# Nanobody mutations against a putative restriction endonuclease domain-containing protein

The target was a putative restriction endonuclease domain-containing protein from Actinomycetes.

Target sequence: MAAPWNDHLLTLEEYDELPEDNSRHYELHEGVLIVTPRAIPLHQKVAYHLQTALDAQLPLDCDTFYDVEVVLRSAFPPIVRAPDVVVVSAEAAEANPPRFTPDQVLLAVEVISPGSRNTDTITKPVEYAAAGIPHYWVIDLDPPLSLTAYHLAGDLGYQEAPAVTGRFTTTEPFPLDIDLAALPVLRAERRKKAEQ

Starting nanobody, numbered sequentially like the target: QVQLVESGGGLVQSGDSLRLSCTASGRIGGKAIRGWYRQAPGKRRELVADIFRHRIIFYADSVKGRFTISRDNTKDTVYLQMNSLKPEDTAVYYCNAFLHSGDRDYWGKGTQVTVSS

Predicted structure:
């Protein structure tokens, strides 16, 4: 039997009633169900290392999570995204909600996967900016790993900074210093270096 | 009903200070107010300062050290304190807000700031 694709735009309520499927990543783009496979190990490792780096440097009034849904638009037709990493207010985190709203999200991060480049670099920047999320980062896994930072800049939505490799330092949204070269490094490679 | 009201603009001399206020009413709570933008004649609207809840998260390079954004949630108001004003700061200043649901942003009608040399 084929996946339960619908023949109409979903409401948020209909999206919420979809059967759980741990083999799939679901999102909602203006009522259209977006279904993708689970992230491959390198993608997961990079997102994890990024979240760990953020957790070590975030101010105490912020917190970070992976793969939590954000309802960007609840009115029909709805938009729901699950960014690979988010930074939210600590107040929102303490409420322990099943999803965040955009007014709780300071930063959304997407790690590009096969087939997601246009969505992550074209569609999602428009959606996140329209929702008022102040900062959006896109990480490209193609070596050398790069980060492109966007920030909300008025009528044009996001303003895109040049992609950065090696080391990402910034004072916005708060002081951060992230070793991008370390994000894709697996434990086996770390062991080989330690043995040298 | 969603209303954002900017106030505090005016005509001032170079080097003067002004304080702008943005107040929300109706179903927009003051926490939804985000930042200050400005638009000079013939130019695109630019972000001047942005505040995320209680955290200041952005100042334009052209205003760093001179402008300060702040929030008073007891009055549902966000302020922009503008010190050492320059003729280049002449613009209509707007605040905006986003509802917690993310449906769309809301803008006030703006307040004119004119700085003579």
């Amino acid at each position: 039997m084929a996946a339960p694709w619908n023949d109409h735009l979903l409401t948020l309520e209909e999206y919420d009633e979809l059967p759980e499927d741990n083999s799939r990543h679901y999102e909602l783009h203006e009522g259209v169900l977006i279904v993708t496979p689970r992230a491959i190990p390198l993608h997961q490792k990079v997102a994890y290392h990024l979240q760990t780096a953020l957790d070590a440097q975030l101010p105490l009034d912020c917190d970070t999570f992976y793969d939590v849904e954000v309802v960007l638009r609840s009115a029909f037709p709805p938009i729901v995204r699950a960014p690979d990493v988010v930074v939210v207010s600590a107040e929102a985190a303490e409420a322990n909600p099943p999803r965040f709203t955009p007014d709780q999200v300071l930063l959304a991060v997407e790690v590009i996967s096969p087939g997601s480049r246009n969505t992550d670099t074209i569609t999602k920047p428009v959606e996140y900016a329209a929702a008022g999320i102040p900062h959006y980062w896109v990480i490209d896994l193609d070596p050398p790993l790069s980060l492109t930072a966007y920030h909300l800049a008025g009528d044009l939505g996001y303003q895109e900074a040049p992609a950065v490799t090696g080391r990402f330092t910034t004072t916005e949204p708060f002081p951060l210093d992230i070793d991008l070269a370390a994000l894709p490094v697996l434990r086996a490679e770390r062991r080989k270096k330690a043995e040298q | 009903q969603v209303q954002l009201v900017e106030s505090g603009g005016g005509l001032v001399q170079s080097g003067d200070s002004l304080r702008l206020s943005c107040t929300a009413s109706g179903r927009i709570g003051g926490k939804a107010i985000r930042g200050w933008y400005r638009q000079a004649p013939g130019k695109r609207r630019e972000l001047v300062a942005d505040i995320f809840r209680h955290r200041i998260i952005f100042y334009a390079d052209s205003v760093k050290g001179r402008f300060t954004i702040s929030r008073d949630n007891t009055k549902d108001t966000v302020y922009l304190q503008m010190n050492s004003l320059k003729p280049e700061d002449t613009a209509v200043y707007y605040c905006n807000a986003f509802l917690h649901s993310g449906d769309r942003d809301y803008w006030g009608k703006g307040t004119q700031v004119t700085v003579s040399s």

All structures and binding effects described here were computed, and none was measured.

## Round 1: D103G

D103G in CDR3 was predicted to impair binding severely. The nanobody's Asp103 had only grazed target Leu72, Arg73, Ser74 and Ala75, yet the glycine variant could not be placed reliably on the target. Such faint contacts did not explain the loss. The starting design remained the template, the best design so far and the basis for the next mutation.

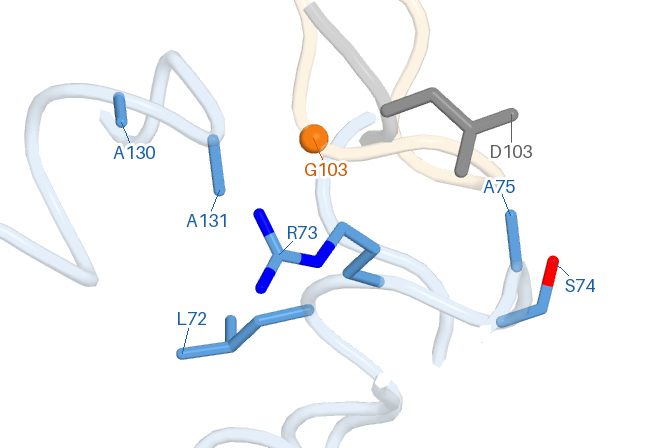
D103G overlaid on the template's pose near target Leu72 to Ala75, with the old side chain in gray, the new one in orange and target residues in blue. Dashes in these pictures mark polar contacts in a single prediction; the text follows the consensus of the predictions, so the two can differ.

## Round 2: F98R

F98R was examined next, and it diminished predicted binding. Phe98 of CDR3 had rested against target Ala131 and Gly132, where a helix gives way to a loop. Arginine still touched Gly132 and hydrogen-bonded to the Ala130 backbone, but it lost Ala131, and several contacts elsewhere lapsed. These small residues probably suited a flat, nonpolar ring better than a flexible, charged chain. Phe98 was kept.

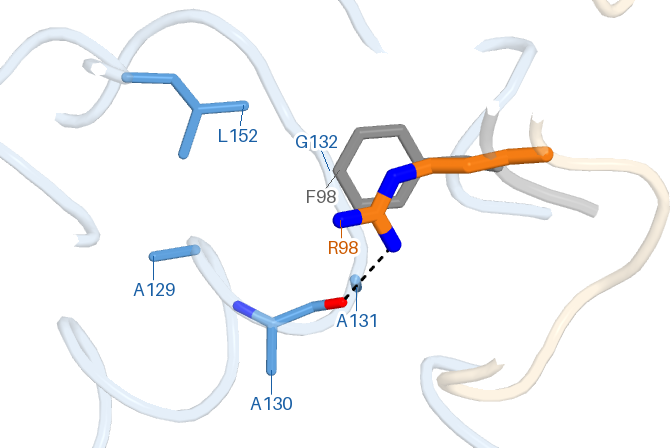
F98R beside target Ala130, Ala131 and Gly132.

## Round 3: R53L

Relative to the template, R53L was predicted to give a poorer binder. Arg53 of CDR2 had formed a salt bridge with target Glu91 and a hydrogen bond to the backbone of target Asp103. A leucine side chain can make neither, which may be why no dependable binding mode emerged. The mutation was discarded.

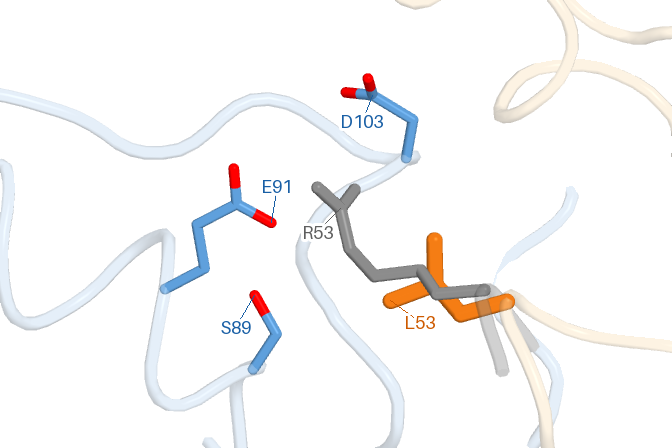
R53L with target Ser89, Glu91 and Asp103.

## Round 4: F52L

F52L brought a probable large impairment of binding. Phe52 of CDR2 had lain across target Asp103, Gln104, Val105, Leu106 and Pro134, and with leucine the nanobody's position became uncertain. Leucine is also hydrophobic, so the site appeared to need the breadth of an aromatic ring as well. The template was unchanged.

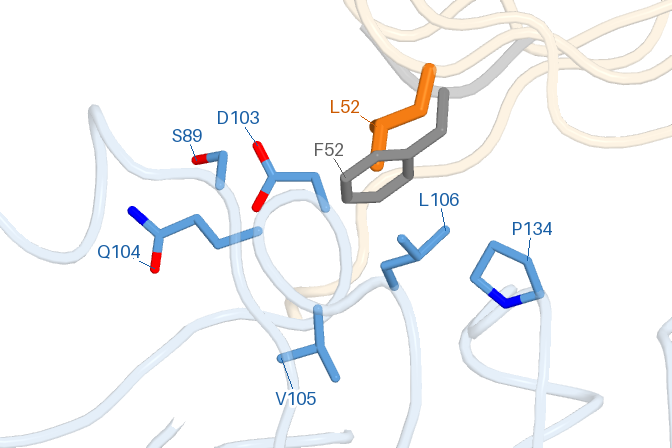
F52L superimposed on the template's pose, with target Asp103 to Leu106 and Pro134.

## Round 5: I57V

When I57V was examined, predicted binding was enhanced. Valine preserved the contacts that this CDR2 isoleucine had made with target Leu106, Pro134 and Pro173, and its backbone gained a hydrogen bond to target His135. Removing a methyl group may have let the main chain settle closer while still covering the hydrophobic patch. This variant became the template.

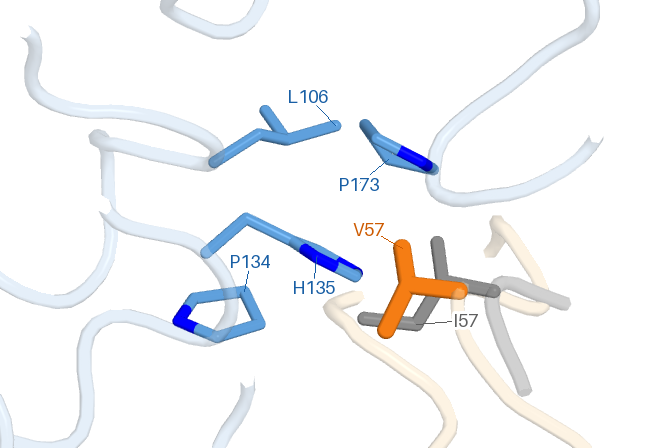
I57V among target Leu106, Pro134, His135 and Pro173.

## Round 6: F52L and R55G

Together, F52L and R55G were predicted to leave a far poorer binder than the template. Besides removing the Phe52 ring, the pair deleted the side chain of CDR2 Arg55, which had touched target Pro59 and formed a salt bridge with Asp61. No trustworthy complex resulted. Because F52L had been very damaging alone, the cost of R55G could not be judged. Neither was retained.

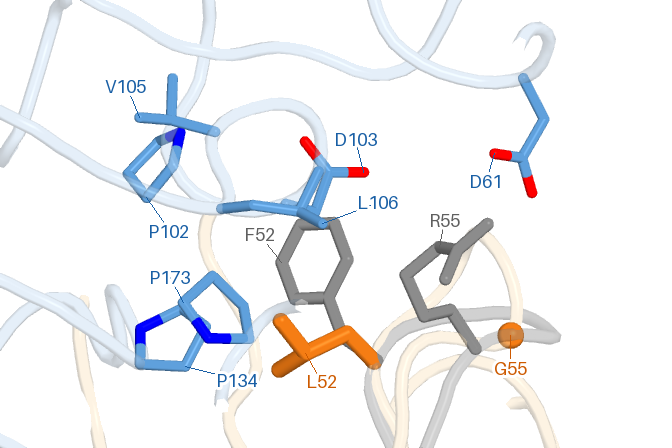
F52L and R55G overlaid on the template's pose near target Asp61, Leu106 and Pro134.

## Round 7: R53Q

R53Q probably made little difference to binding. Glutamine gave up the salt bridge with target Glu91 but maintained the hydrogen bond to the backbone of target Asp103. Taken with the leucine result, this suggested that a hydrogen-bond donor mattered more here than a positive charge. The template kept Arg53.

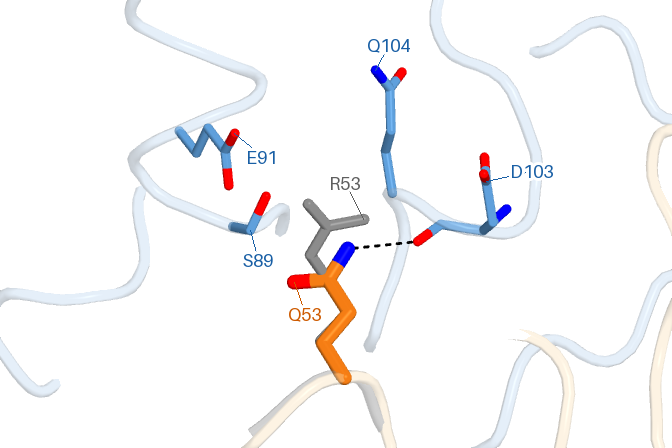
R53Q near target Glu91, Asp103 and Gln104.

## Round 8: F52S and D103G

F52S was examined with D103G, and predicted binding fell sharply. Serine offered little to cover the target surface beneath Phe52, while glycine removed the nanobody's Asp103 from its marginal contact with target Ala75 and Ala130. The variant had no well-defined placement. D103G had already been harmful alone, so the serine's share was unknown, and both were dropped.

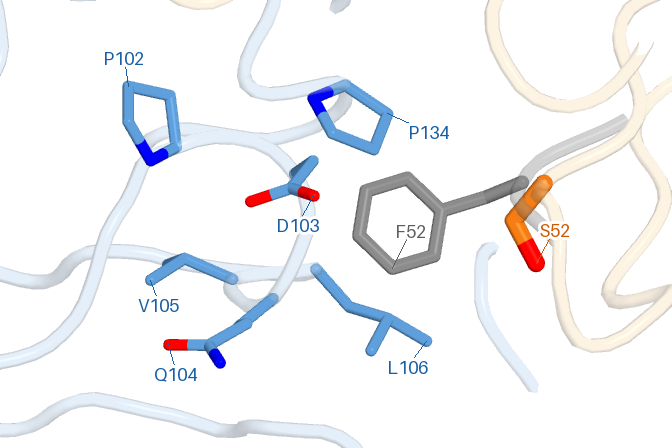
F52S laid onto the template's pose beside target Asp103 to Leu106 and Pro134.

## Round 9: F58M

Compared with the template, F58M was expected to bind less well. Phe58 of CDR2 had leaned on target His151, and methionine reached both His151 and Glu172. The nanobody's Asp103 also gained hydrogen bonds to target Ser74 and Ala75, whereas Phe98 lost touch with target Leu152. These mostly added contacts did not account for the decline. The mutation was set aside.

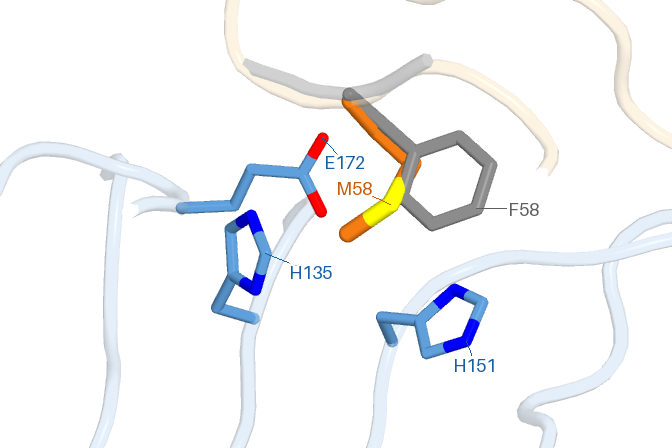
F58M with target His135, His151 and Glu172.

## Round 10: D103L

D103L caused a probable severe impairment. The nanobody's aspartate had merely brushed target Ala75 and Ala130, but the leucine variant could not be positioned with confidence. Since both glycine and leucine fared badly, the carboxylate may have helped shape CDR3, although the contacts did not establish this. Aspartate stayed.

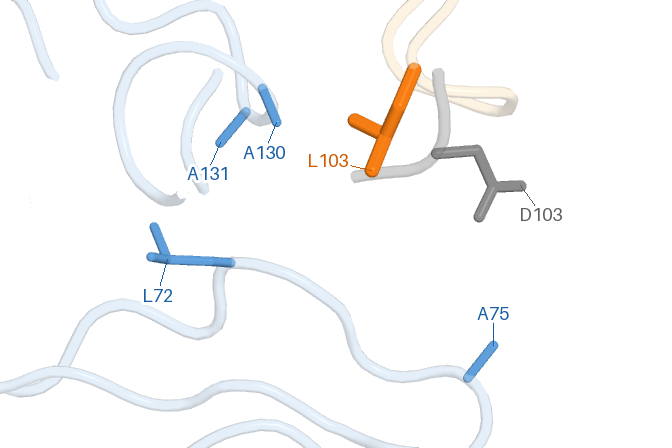
D103L near target Leu72, Ala75, Ala130 and Ala131.

## Round 11: Y59T

On examination, Y59T strengthened predicted binding. Tyr59 of CDR2 had scarcely reached target Glu172, whereas Thr59 hydrogen-bonded to it through its own backbone. Framework Lys64 also gained a hydrogen bond to target Thr171. Threonine favors extended backbone conformations and may have aligned this segment with the target loop. Y59T joined I57V in the template.

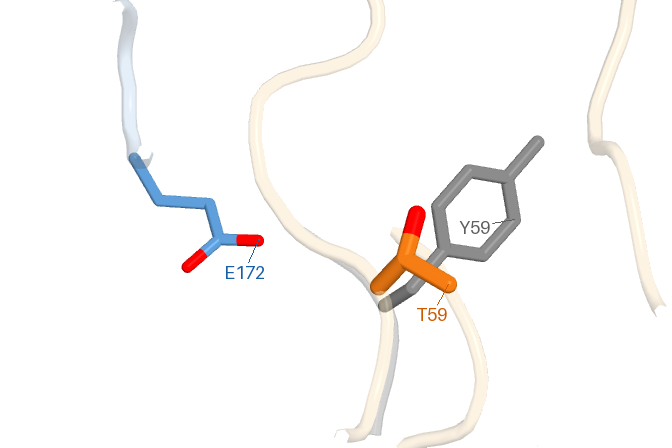
Y59T beside target Glu172.

## Round 12: D50L

Against the template, D50L was predicted to yield a much weaker binder. Asp50 of CDR2 had made only glancing contact with target Pro134 and Leu152. Leucine might seem to suit these hydrophobic neighbors, but the variant found no reliable binding mode. The contacts left this unexplained, and Asp50 was retained.

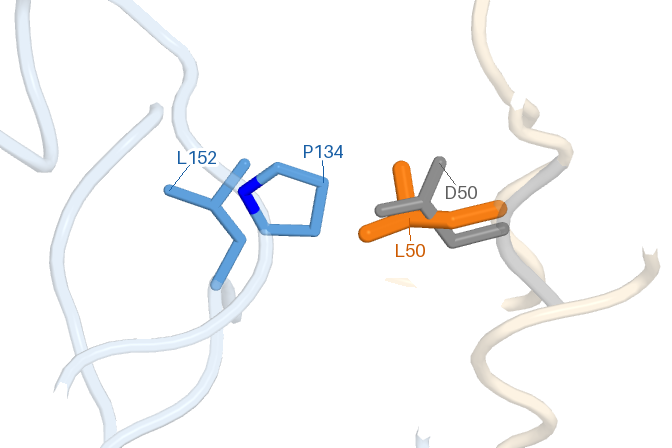
D50L with target Pro134 and Leu152.

## Round 13: F52W and F58M

The pair F52W and F58M gave a probable improvement. Trp52 covered target Gln104, Val105, Leu106 and Pro134 as phenylalanine had, extended to Ser89, and hydrogen-bonded to the backbone of target Asp103. Met58 maintained the contacts with target His151 and Glu172. Elsewhere, Arg53 reached target Ser89 and Val57 regained target Leu106, while Lys64 lost its bond to target Thr171.

Tryptophan's larger ring and its NH donor plausibly suited a hydrophobic surface edged by exposed backbone. F58M alone had been unfavorable on an earlier template, but F52W was never tested alone, so the gain could be assigned only to the pair. Both were carried forward.

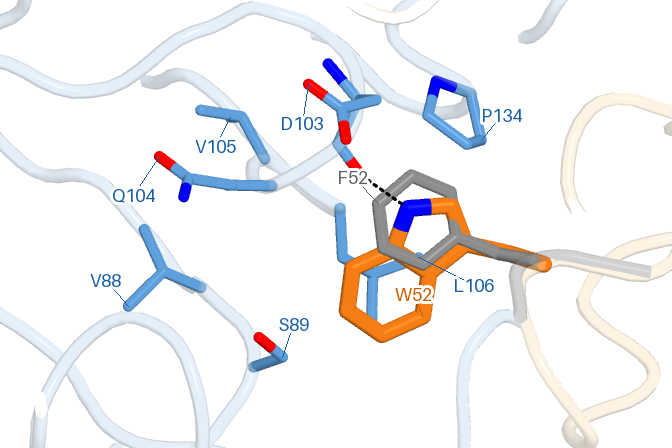
F52W against target Ser89, Asp103 to Leu106 and Pro134.

## Round 14: W52L and M58Y

W52L and M58Y were examined together and lowered predicted binding. Leu52 touched target Asp103, Leu106 and Pro134 but lost Ser89, Gln104, Val105 and the hydrogen bond. Tyr58 retained target His151 without Glu172. A new salt bridge between Arg53 and target Asp103 apparently did not compensate. The result agreed with a preference for an aromatic residue at position 52, though the two effects could not be separated. Neither mutation was adopted.

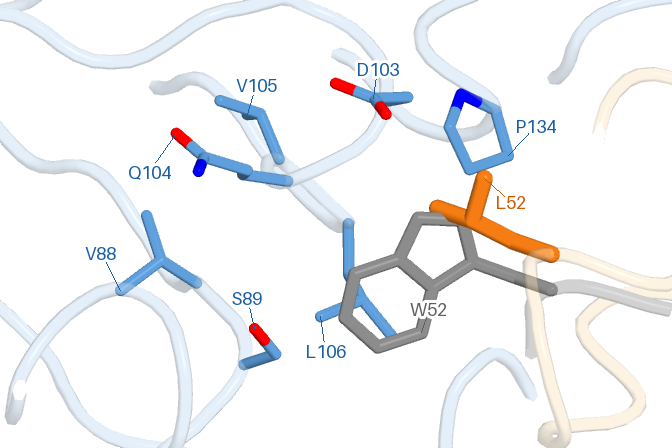
W52L with target Ser89, Asp103 to Leu106 and Pro134.

## Round 15: F98H

Relative to the template, F98H was predicted to produce a far poorer binder. Histidine stayed against target Ala131 and Gly132 and hydrogen-bonded to the backbone from Ala130 to Gly132, but it lost the phenylalanine's contact with Leu152. Val57 also separated from target Pro134. The new bonds may not have repaid the cost of taking a polar ring out of water and giving up nonpolar contact. Phe98 remained.

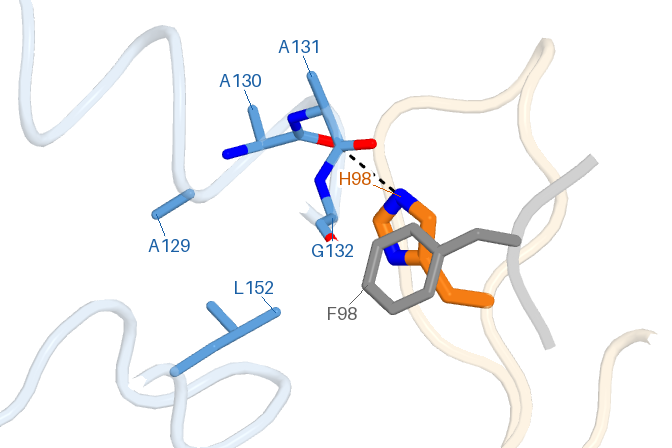
F98H near target Ala130 to Gly132 and Leu152.

## Round 16: F98N

F98N led to a probable impairment. The shorter asparagine only skimmed target Ala131 and Gly132 and missed Leu152. His100 gained a hydrogen bond to the target Ala131 backbone, but framework Arg45 lost its salt bridge with target Asp155. Arginine, histidine and asparagine had all fallen short of phenylalanine, suggesting a need for nonpolar bulk, although it was unclear why histidine fared worst. The template was kept.

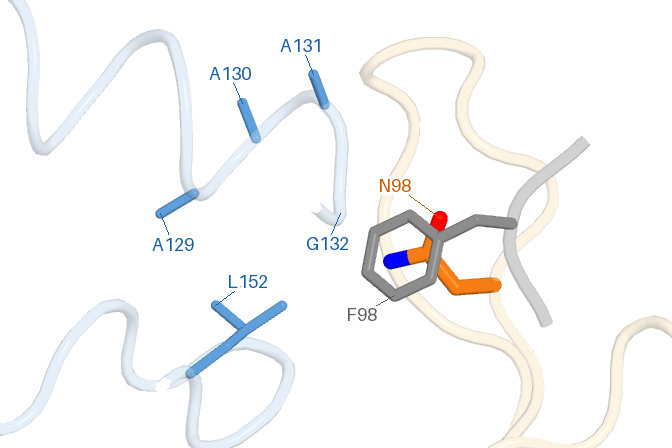
F98N beside target Ala131, Gly132 and Leu152.

## Round 17: T59H

When T59H was examined, predicted binding was greatly diminished. Thr59 had supplied a backbone hydrogen bond to target Glu172, and the histidine variant had no dependable placement. Size alone was an unlikely cause, since earlier templates had accommodated the larger tyrosine, and the contacts offered no clear explanation. Threonine was retained.

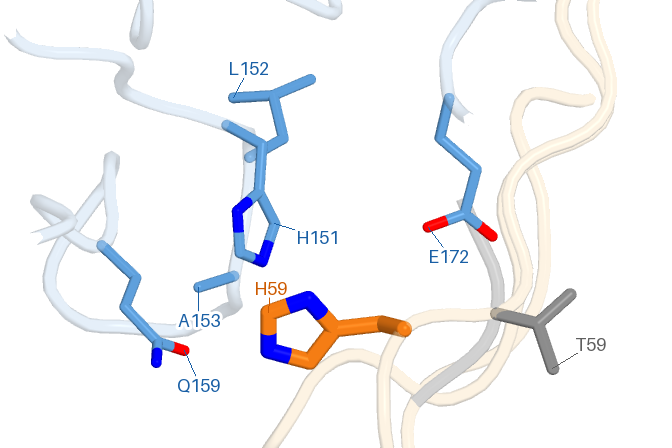
T59H overlaid on the template's pose near target His151, Gln159 and Glu172.

## Round 18: M58Q and H100K

Combined, M58Q and H100K were expected to give a much poorer binder than the template. Gln58 kept target His151 but exchanged Glu172 for His135. In CDR3, Lys100 touched target Thr101 and Asp103 as histidine had, without forming a salt bridge. Added polarity at position 58 or the loss of the ring at position 100 may have contributed, but these modest contact changes did not explain so large a drop. Both were rejected.

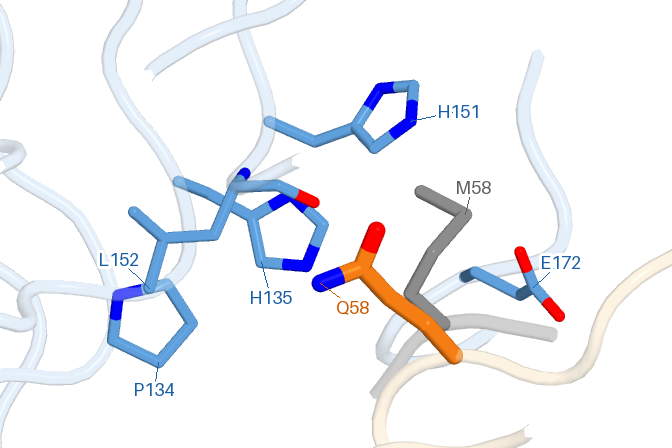
M58Q among target His135, His151 and Glu172.

## Final design

The best design was the round 13 variant, carrying F52W, I57V, F58M and Y59T. Its modelled interface was well defined, and it was predicted to bind far better than the starting nanobody.

Final sequence: QVQLVESGGGLVQSGDSLRLSCTASGRIGGKAIRGWYRQAPGKRRELVADIWRHRIVMTADSVKGRFTISRDNTKDTVYLQMNSLKPEDTAVYYCNAFLHSGDRDYWGKGTQVTVSS

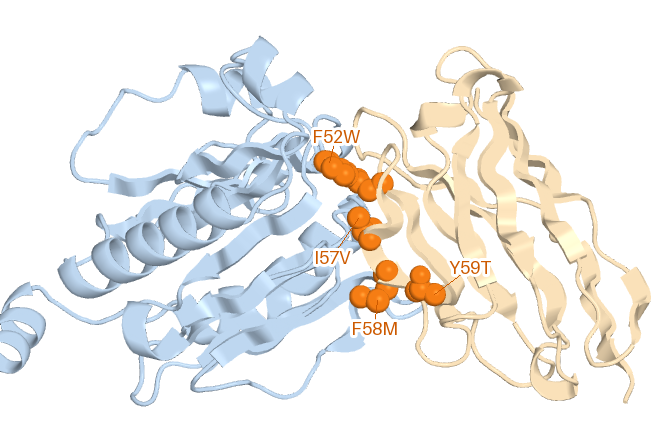
The final complex, with the target in pale blue, the nanobody in pale orange and the side chains that differ from the start as orange spheres.

## What the predictions favored

The predictions favored an interface centered on CDR2. Nanobody position 52 called for a broad aromatic side chain over target Gln104 to Leu106 and Pro134, with tryptophan in the best design. Position 53 suited a donor to the backbone of target Asp103, either arginine or glutamine. Compact, branched Val57 and Thr59 accompanied backbone hydrogen bonds to target His135 and Glu172. Met58 was favored only in combination with Trp52. In CDR3, position 98 preferred nonpolar phenylalanine against target Ala131, Gly132 and Leu152.

Salt bridges from nanobody Arg45, Arg55 and Lys64 to target Asp155, Asp61 and Glu172, respectively, supported the final model, but none was tested in isolation.

The predictions argued against leucine at position 52 or 53, polar residues at 98, histidine at 59, and the combination of Gln58 and Lys100. They also favored keeping the nanobody's Asp50 and Asp103, whose replacement was costly despite their slight contact with the target.